# Side-chain replacements in a nanobody designed against a DUF2249 protein

The target is a DUF2249 domain-containing protein from Cuniculiplasma.

Target sequence: MIEEDYRYISCGGDPLTYLKSAFKAMKIELEPGQEGRMLFMMEKFPYDRNIFSSLANQNAMDITKFEEKDGELTIEMVRNQQN

Starting nanobody (VHH), numbered sequentially along the chain: QVQLVESGGGLVQAGGSLRLSCAASGRTDILQSVGWFRQAQGKEREFVATIILSIDKAYYTNSVKGRFTISRDDATNTVYLQMNSLKPEDTAIYYCAARDPSVRRTRSRDGQYNYWGQGTQVTVSS

Folding the sequences together gives this model.
């Protein structure tokens, strides 16, 4: 399980650009069928679920969990077999 | 606590089929994924297939894609690996493995799974 914790980061630029980079990094680390997890503060990344799903799919990943709790977002994903 | 027991291994001729079973007991409601690994003599254990229970979707290593199919029976808490068109290269001990939510960051594929069976031998003769 590759886990990346973005809850307490300081974004030096556009949050969406940062988010795109996070999904690219996860794709590079995961092998097909391997699972990943990302943790966010919802206030720093206030995007609709569709944005996260689109970024995952663009990076050869399927979302397996999307949980919003106490201002925190937990996303789990799996690397799919494209490429 | 979760316990996993594999069954269905044996000796089969090349081109044959076997179905492996992984029976889960205990707190099976917490499981997030169930996978199959194999270890040939003198080699490292390798990933074969996994099913992600939340999305009911299976993922396979390239060498078995199209020949092996993972499925499940929730009524019996059992995951199956149907192995068709078996080759001598498929000879190995096959392990069932499962992950619950407690798994943290790990560096290896094996480390993703915190419950393991004892393994079942599959031998494919030419």
């Amino acid at each position: 399980m590759i886990e990346e914790d973005y809850r307490y980061i300081s974004c030096g630029g556009d949050p969406l650009t940062y988010l795109k980079s996070a999904f690219k990094a996860m794709k590079i680390e995961l092998e097909p069928g391997q699972e990943g997890r990302m943790l966010f503060m919802m206030e720093k990344f206030p995007y609709d679920r569709n944005i996260f799903s689109s970024l995952a799919n663009q990076n050869a990943m399927d979302i397996t969990k999307f949980e919003e709790k106490d201002g925190e977002l937990t996303i789990e994903m799996v690397r799919n077999q494209q490429n | 606590q979760v316990q996993l027991v594999e069954s269905g291994g044996g000796l089969v001729q090349a081109g044959g089929s076997l179905r492996l079973s992984c029976a889960a007991s205990g707190r099976t409601d917490i499981l997030q994924s169930v996978g199959w690994f194999r270890q040939a003599q003198g080699k490292e254990r390798e990933f074969v297939a996994t099913i992600i229970l939340s999305i009911d979707k299976a993922y396979y290593t390239n060498s078995v894609k199209g020949r092996f199919t993972i499925s499940r029976d929730d009524a019996t808490n059992t995951v199956y690996l149907q192995m068709n068109s078996l080759k001598p290269e498929d000879t190995a001990i096959y392990y069932c493995a499962a992950r619950d939510p407690s798994v943290r960051r790990t560096r290896s594929r094996d480390g993703q799974y915190n419950y393991w069976g004892q393994g079942t031998q599959v031998t494919v003769s030419s």

All structures and binding effects described here are computed predictions, not measurements.

## 1. I52→H

In the starting design, CDR2 residue I52 rests against target E35, T64 and V78. Replacing it with histidine sends computed binding sharply down, and the mutant has no reliably modeled pose. A polar ring probably suits this site poorly, whereas isoleucine can fit against the valine and the carbon atoms of its neighbors. The starting design is retained.

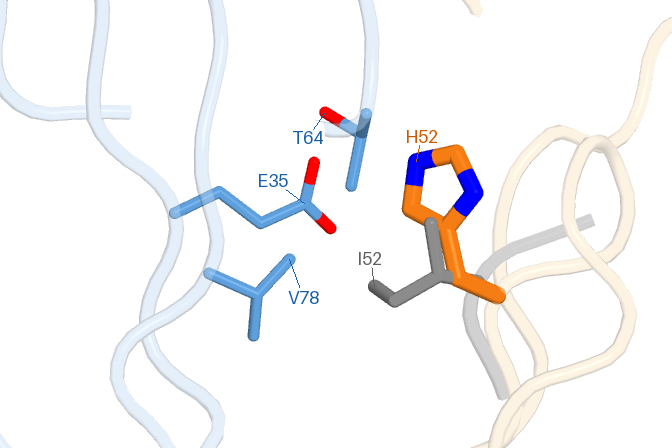
I52→H beside target E35, T64 and V78, with the old side chain in gray, the new one in orange and target residues in blue. Each close-up shows one of several predicted models, with close polar atoms joined by dashes; the text follows the consensus of the predictions, so the two can differ.

## 2. T106→S/Q112→T

Both replacements shorten polar side chains in CDR3. Binder T106 makes hydrogen bonds to the backbone of target M1, while binder Q112 lies against target E35 and bonds to its backbone and side chain. The pair is predicted to be very harmful, and no dependable complex emerges. Threonine may be too short to take over the glutamine's bonds, although the two effects cannot be separated.

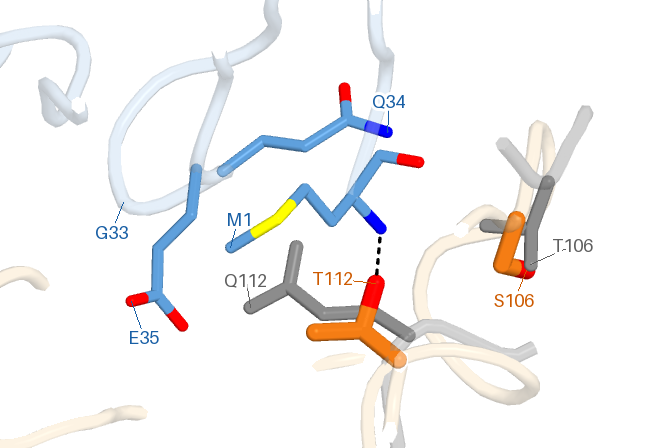
T106→S/Q112→T with target M1, G33, Q34 and E35.

## 3. Y59→E

Y59 in CDR2 covers target G33, V78 and N80 and forms a hydrogen bond with target D62. With glutamate in its place, computed binding goes far down and the binder's position becomes uncertain. The likely cost is twofold: a broad aromatic surface disappears, and a negative charge arrives near the target's aspartate.

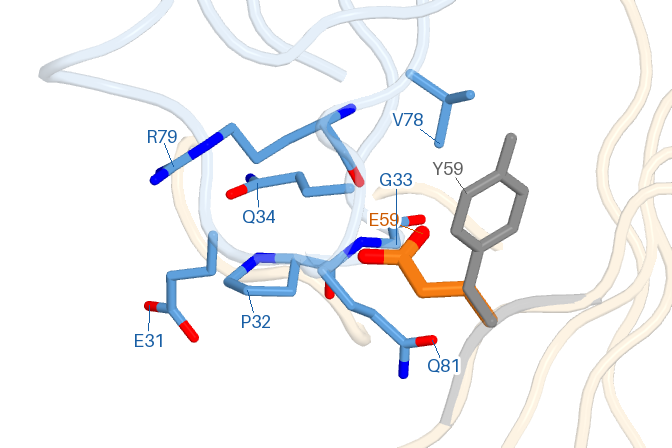
Y59→E laid onto the earlier design's pose, with nearby target residues including G33, V78, R79 and Q81.

## 4. S33→T/T106→H

This mutant enlarges binder S33, a CDR1 residue hydrogen-bonded to target E35, and binder T106, which bonds to the backbone of target M1. Together the replacements are predicted to be strongly harmful. There is no trustworthy pose to inspect, but either the added methyl group or the imidazole ring could crowd a closely spaced polar contact.

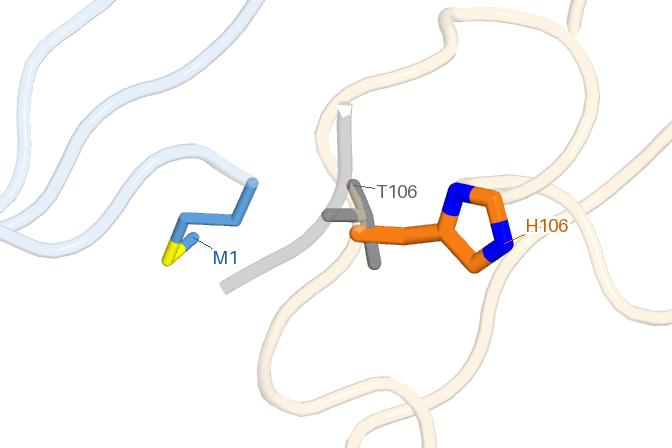
The T106→H replacement next to target M1.

## 5. I52→F/S108→T

Phenylalanine replaces binder I52 against target E35, T64 and V78, and threonine replaces CDR3 residue S108, which only grazes target M1. Computed binding goes down steeply, with no well-defined complex. Given the histidine mutant, a plausible reading is that position 52 has little room for a ring of either polarity, though S108→T may contribute. The starting sequence remains the best design so far.

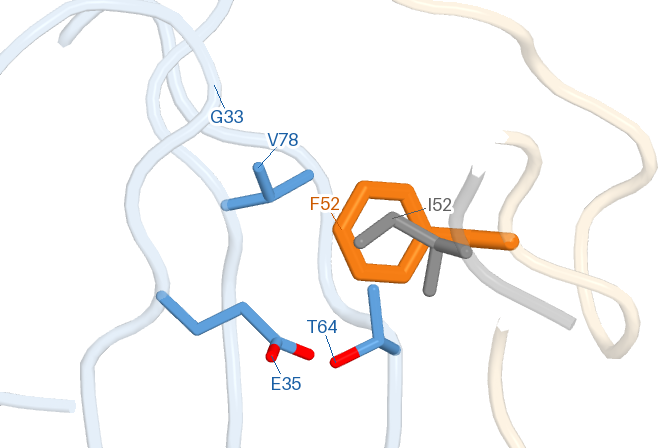
The I52→F replacement among target G33, E35, T64 and V78.

## 6. S108→K/R109→I

These replacements are neighbors in CDR3. Binder S108 has only marginal contact with target M1. Binder R109 lies along target E31 and Q34, forming a salt bridge with E31 and a hydrogen bond to the backbone of target P32. The pair is predicted to be helpful, and this mutant becomes the best design so far.

I109 gives up the arginine's polar bonds and sits against target G33 and Q34, while K108 merely brushes target M1 and Q34. Elsewhere, framework residue F47 gains contact with target G33, the backbone of binder R107 bonds to target Q34, and the backbone of binder Y60 loses its bond to target Q81. Closer nonpolar packing around the target's glycine may outweigh the lost bonds, but neither replacement can be credited alone.

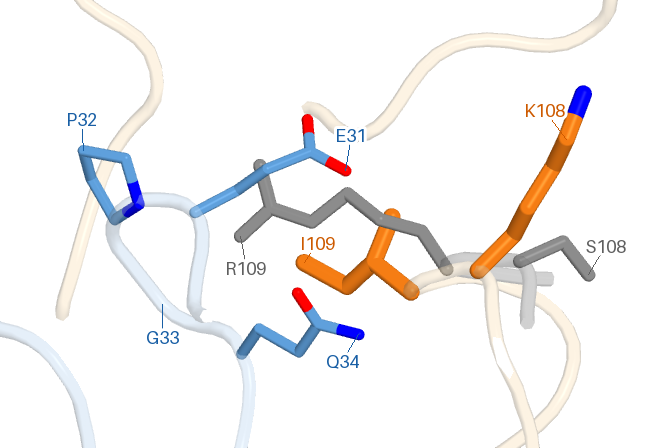
S108→K/R109→I with target E31, P32, G33 and Q34.

## 7. I109→F

The newly introduced binder I109, in contact with target G33 and Q34, now becomes phenylalanine. Computed binding goes up. The ring keeps both contacts and also reaches target E31, although a salt bridge between binder R104 and target E3 is lost. Because glycine has no side chain, the backbone around target G33 probably offers a surface that a broad, flat ring covers well. K108 and F109 are carried forward in the best design so far.

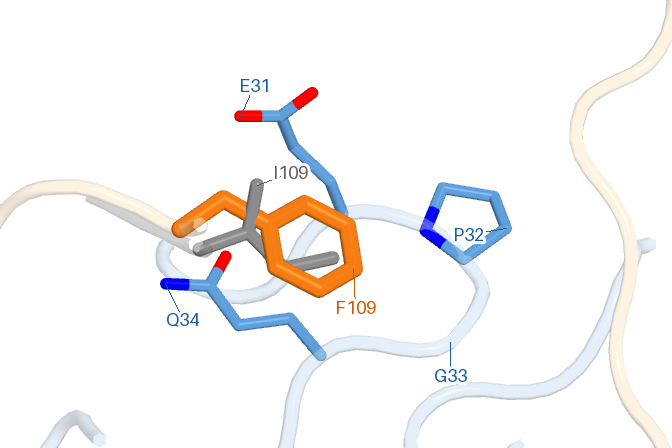
I109→F alongside target E31, P32, G33 and Q34.

## 8. D56→G/Q112→F

D56 in CDR2 has no persistent contact with the target. Binder Q112 now touches target M1, Q34 and E35 and retains its hydrogen bonds to E35. Changing them to glycine and phenylalanine is predicted to be very harmful, leaving the bound arrangement unresolved. Phenylalanine cannot supply the amide's hydrogen bonds, which may explain the result, and glycine could also loosen CDR2.

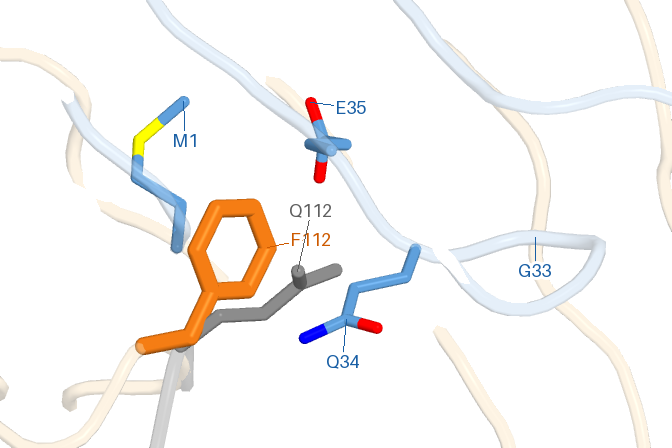
Q112→F laid onto the earlier design's pose, with target M1, G33, Q34 and E35.

## 9. R99→W

R99 in CDR3 forms salt bridges with target E35 and E76 and touches target M1, but it also lies near the like charge of target R37. When tryptophan takes its place, computed binding goes down by a wide margin and no credible pose remains. Pairing with the two glutamates appears to matter more than relief from the nearby positive charge, and the bulky indole may also fit poorly.

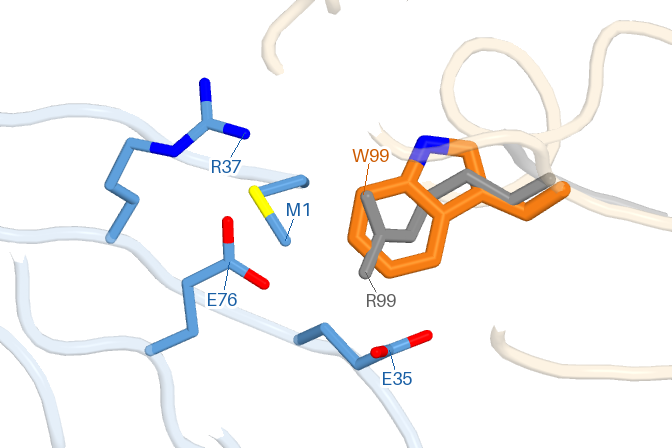
R99→W with target M1, E35, R37 and E76.

## 10. R105→V

Valine replaces CDR3 residue R105, which leans on target E3. The replacement is predicted to be harmful, though less so than R99→W, and is not kept. V105 still contacts target E3. However, the backbone of binder V103 loses its hydrogen bond to target R37, while binder R104 gains a backbone-to-backbone bond with target M1. The branched side chain may shift the loop, and removing a positive charge beside a glutamate could add to the cost.

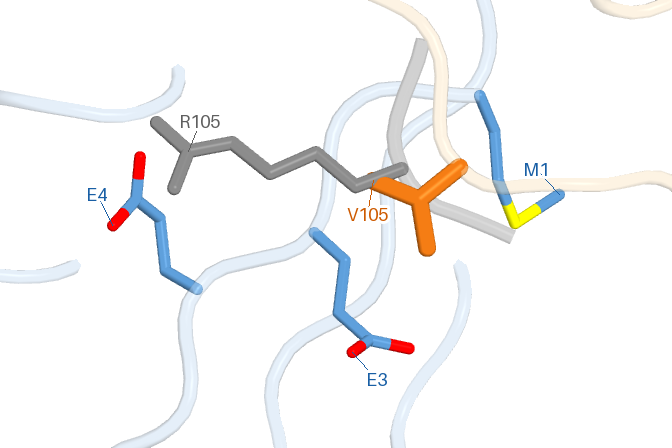
R105→V near target M1, E3 and E4.

## 11. S54→N/R107→A

S54 in CDR2 makes a hydrogen bond to the backbone of target T64, and R107 in CDR3 lightly touches target I2 and Q34. With asparagine and alanine at these positions, computed binding goes sharply down. N54 nevertheless keeps the hydrogen bond and A107 keeps the same faint contacts, so the modeled contacts do not explain the loss.

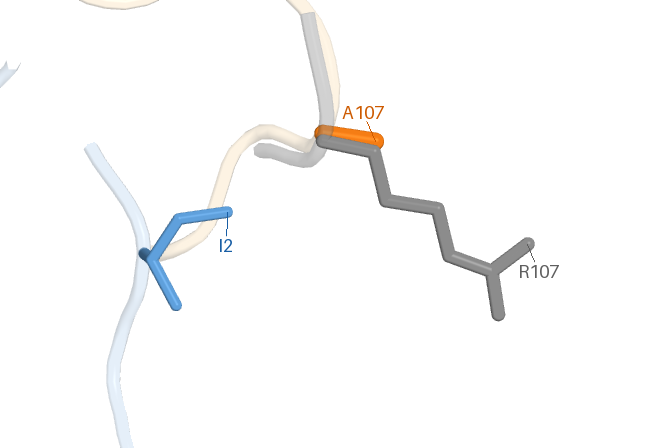
The R107→A replacement beside target I2.

## 12. F109→L

Binder F109 spans target E31, G33 and Q34, and this mutant exchanges its ring for the smaller, still nonpolar leucine. The change is predicted to be strongly harmful. L109 packs only against target Q34, and binder T50 and Y59 both lose contact with target G33.

Nonpolar character alone therefore seems insufficient here. Isoleucine and phenylalanine both reach the target's glycine while leucine does not, suggesting that shape at this position helps seat the neighboring binder residues too. F109 stays.

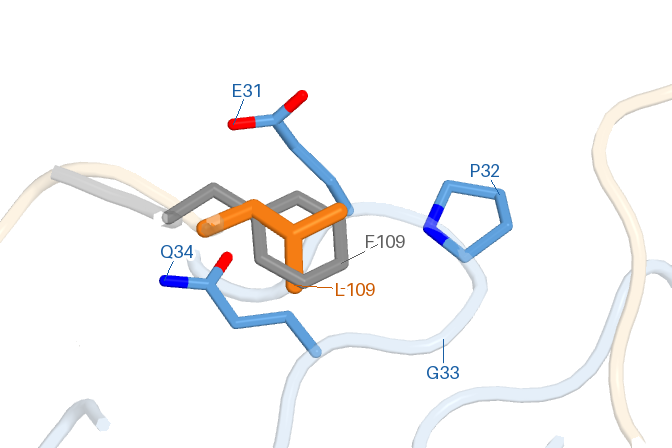
F109→L with target E31, P32, G33 and Q34.

## 13. R99→E/R107→D

Two CDR3 charges are reversed: that of R99, which pairs with target E35 and E76, and that of R107, which skims target I2 and Q34. Computed binding goes far down, and the mutant cannot be placed with confidence. Glutamate at position 99 would probably repel the arginine's former partners. That reading agrees with the tryptophan mutant, although the share due to R107→D is unknown.

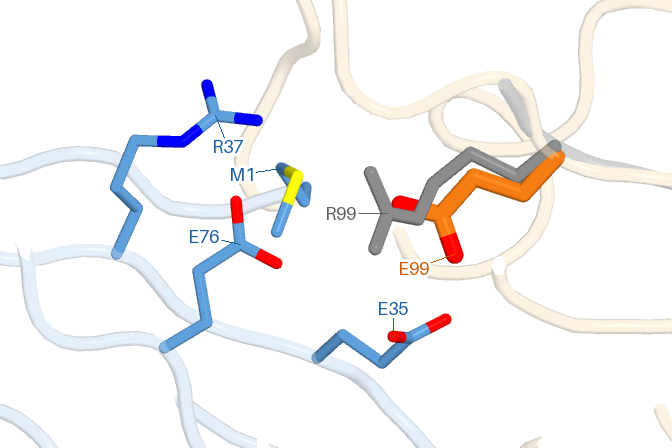
R99→E laid onto the earlier design's pose, with target M1, E35, R37 and E76.

## 14. T106→Q/Y113→D

In the best design so far, binder T106 shares a backbone-to-backbone hydrogen bond with target M1, and CDR3 residue Y113 makes only glancing contact with target G33 and E35. This double replacement is predicted to be very harmful and yields no reliable pose. Glutamine could in principle keep a backbone bond, so any effect at 106 may come through crowding or loop shape. Aspartate at 113 could remove aromatic support for the loop or repel target E35.

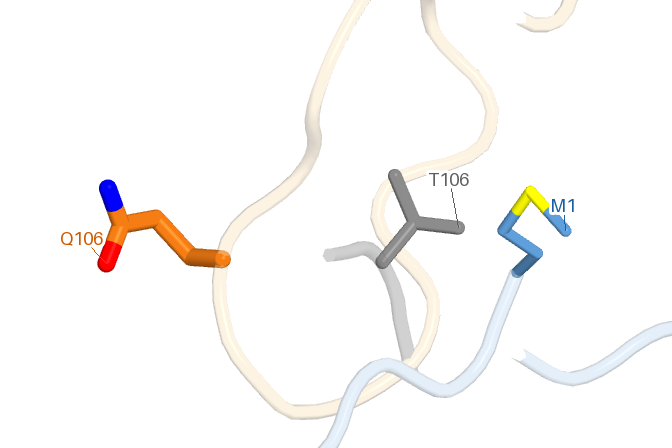
T106→Q laid onto the earlier design's pose, next to target M1.

## 15. R104→Y

R104 in CDR3 sits close to target R37, and tyrosine removes this meeting of positive charges. Computed binding goes down steeply. Y104 scarcely reaches target M1. Binder R105 and R107 gain salt bridges with target E3 and E4, respectively, but binder R99 loses its salt bridge with target E76, its contact with target M1 and its proximity to target R37. The loop seems to rearrange, with the new ion pairs failing to compensate for the disturbance at R99.

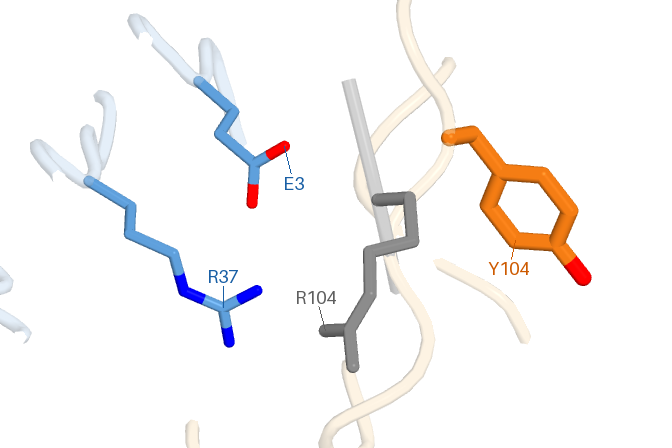
R104→Y with target E3 and R37.

## 16. S54→Y/I55→L

Both CDR2 residues meet target T64, with S54 bonding to its backbone and I55 resting against it. The combination of tyrosine and leucine is predicted to be severely harmful, and the geometry of the complex is uncertain. Tyrosine probably holds its hydroxyl too far out to reproduce the serine's bond, while the different branching of leucine may also disturb packing.

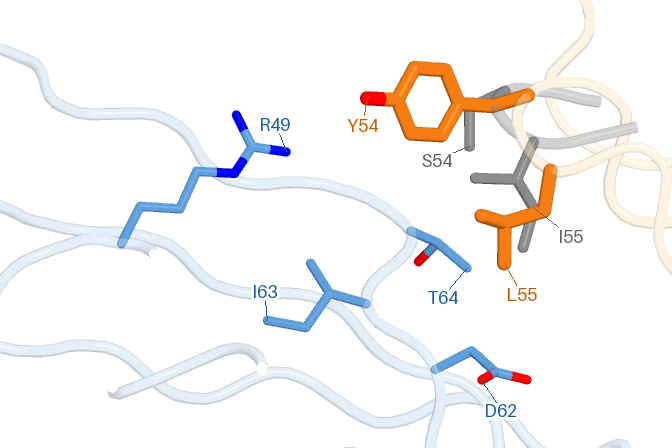
S54→Y/I55→L near target R49, D62, I63 and T64.

## 17. T106→V/Q112→L

Nonpolar residues of similar size replace binder T106, whose backbone bonds to target M1, and binder Q112, which bonds to target E35 and touches target M1 and Q34. Computed binding goes a long way down, without a convincing pose. Leucine cannot reproduce the glutamine's side-chain hydrogen bonds, a likely cause that also fits the threonine and phenylalanine mutants at 112. Each of these carries a second replacement, however, so none isolates the effect.

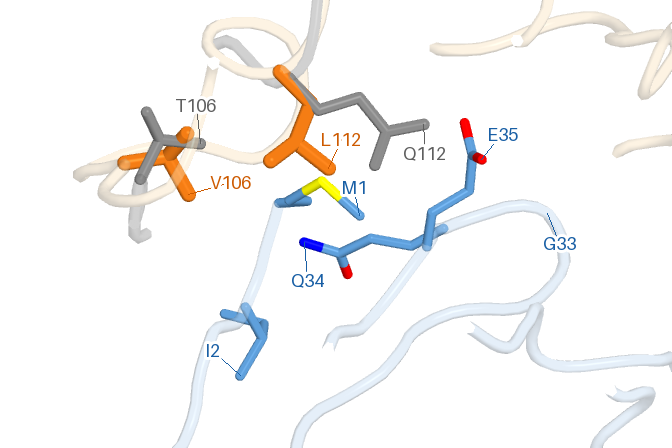
T106→V/Q112→L laid onto the earlier design's pose, with target M1, I2, G33, Q34 and E35.

## Final design and what the target wants

The best design overall is mutant 7, which differs from the start by S108→K/R109→F. Its computed binding is far above that of the starting design, and its interface is modeled with confidence.

Final sequence: QVQLVESGGGLVQAGGSLRLSCAASGRTDILQSVGWFRQAQGKEREFVATIILSIDKAYYTNSVKGRFTISRDDATNTVYLQMNSLKPEDTAIYYCAARDPSVRRTRKFDGQYNYWGQGTQVTVSS

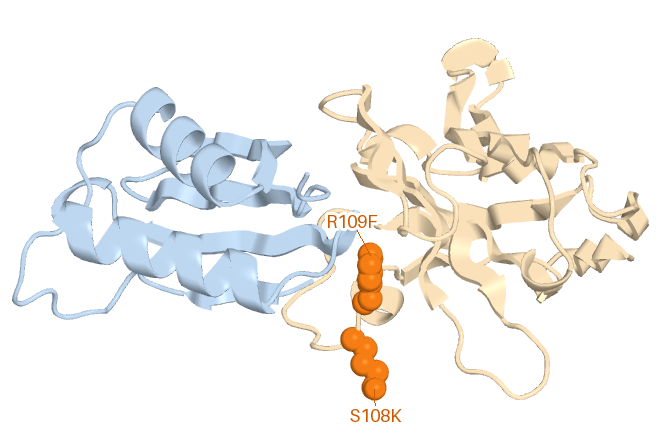
The whole final complex, with the target in pale blue, the binder in pale orange and side chains that differ from the start as orange spheres.

The predictions favor a binder that closely covers the target surface from E31 to Q34. Phenylalanine does this best among the residues tried at binder position 109, joining binder F47, T50 and Y59 around target G33. K108 accompanies the improvement, but it makes little contact and its separate value is unknown.

Beside that patch, target E35 is best served by polar partners: a small hydroxyl at binder position 33, a glutamine amide at 112 and an arginine at 99 that also reaches target E76. Of these, only R99 is tested alone. In CDR2, the favored arrangement has aliphatic I52 and I55 against target T64, S54 bonding to its backbone, and Y59 and K57 engaging target D62. The predictions also favor preserving binder residues 103 to 107, a stretch whose backbone bonds to target R37 and M1.

The changes to avoid, by these predictions, are rings at binder position 52, acidic residues at 59 or 99, tryptophan at 99, leucine at 109 and probably loss of the amide at 112. Binder R104 and R105 also call for caution, since replacing a residue with modest or seemingly unfavorable contacts can alter bonds elsewhere in the loop.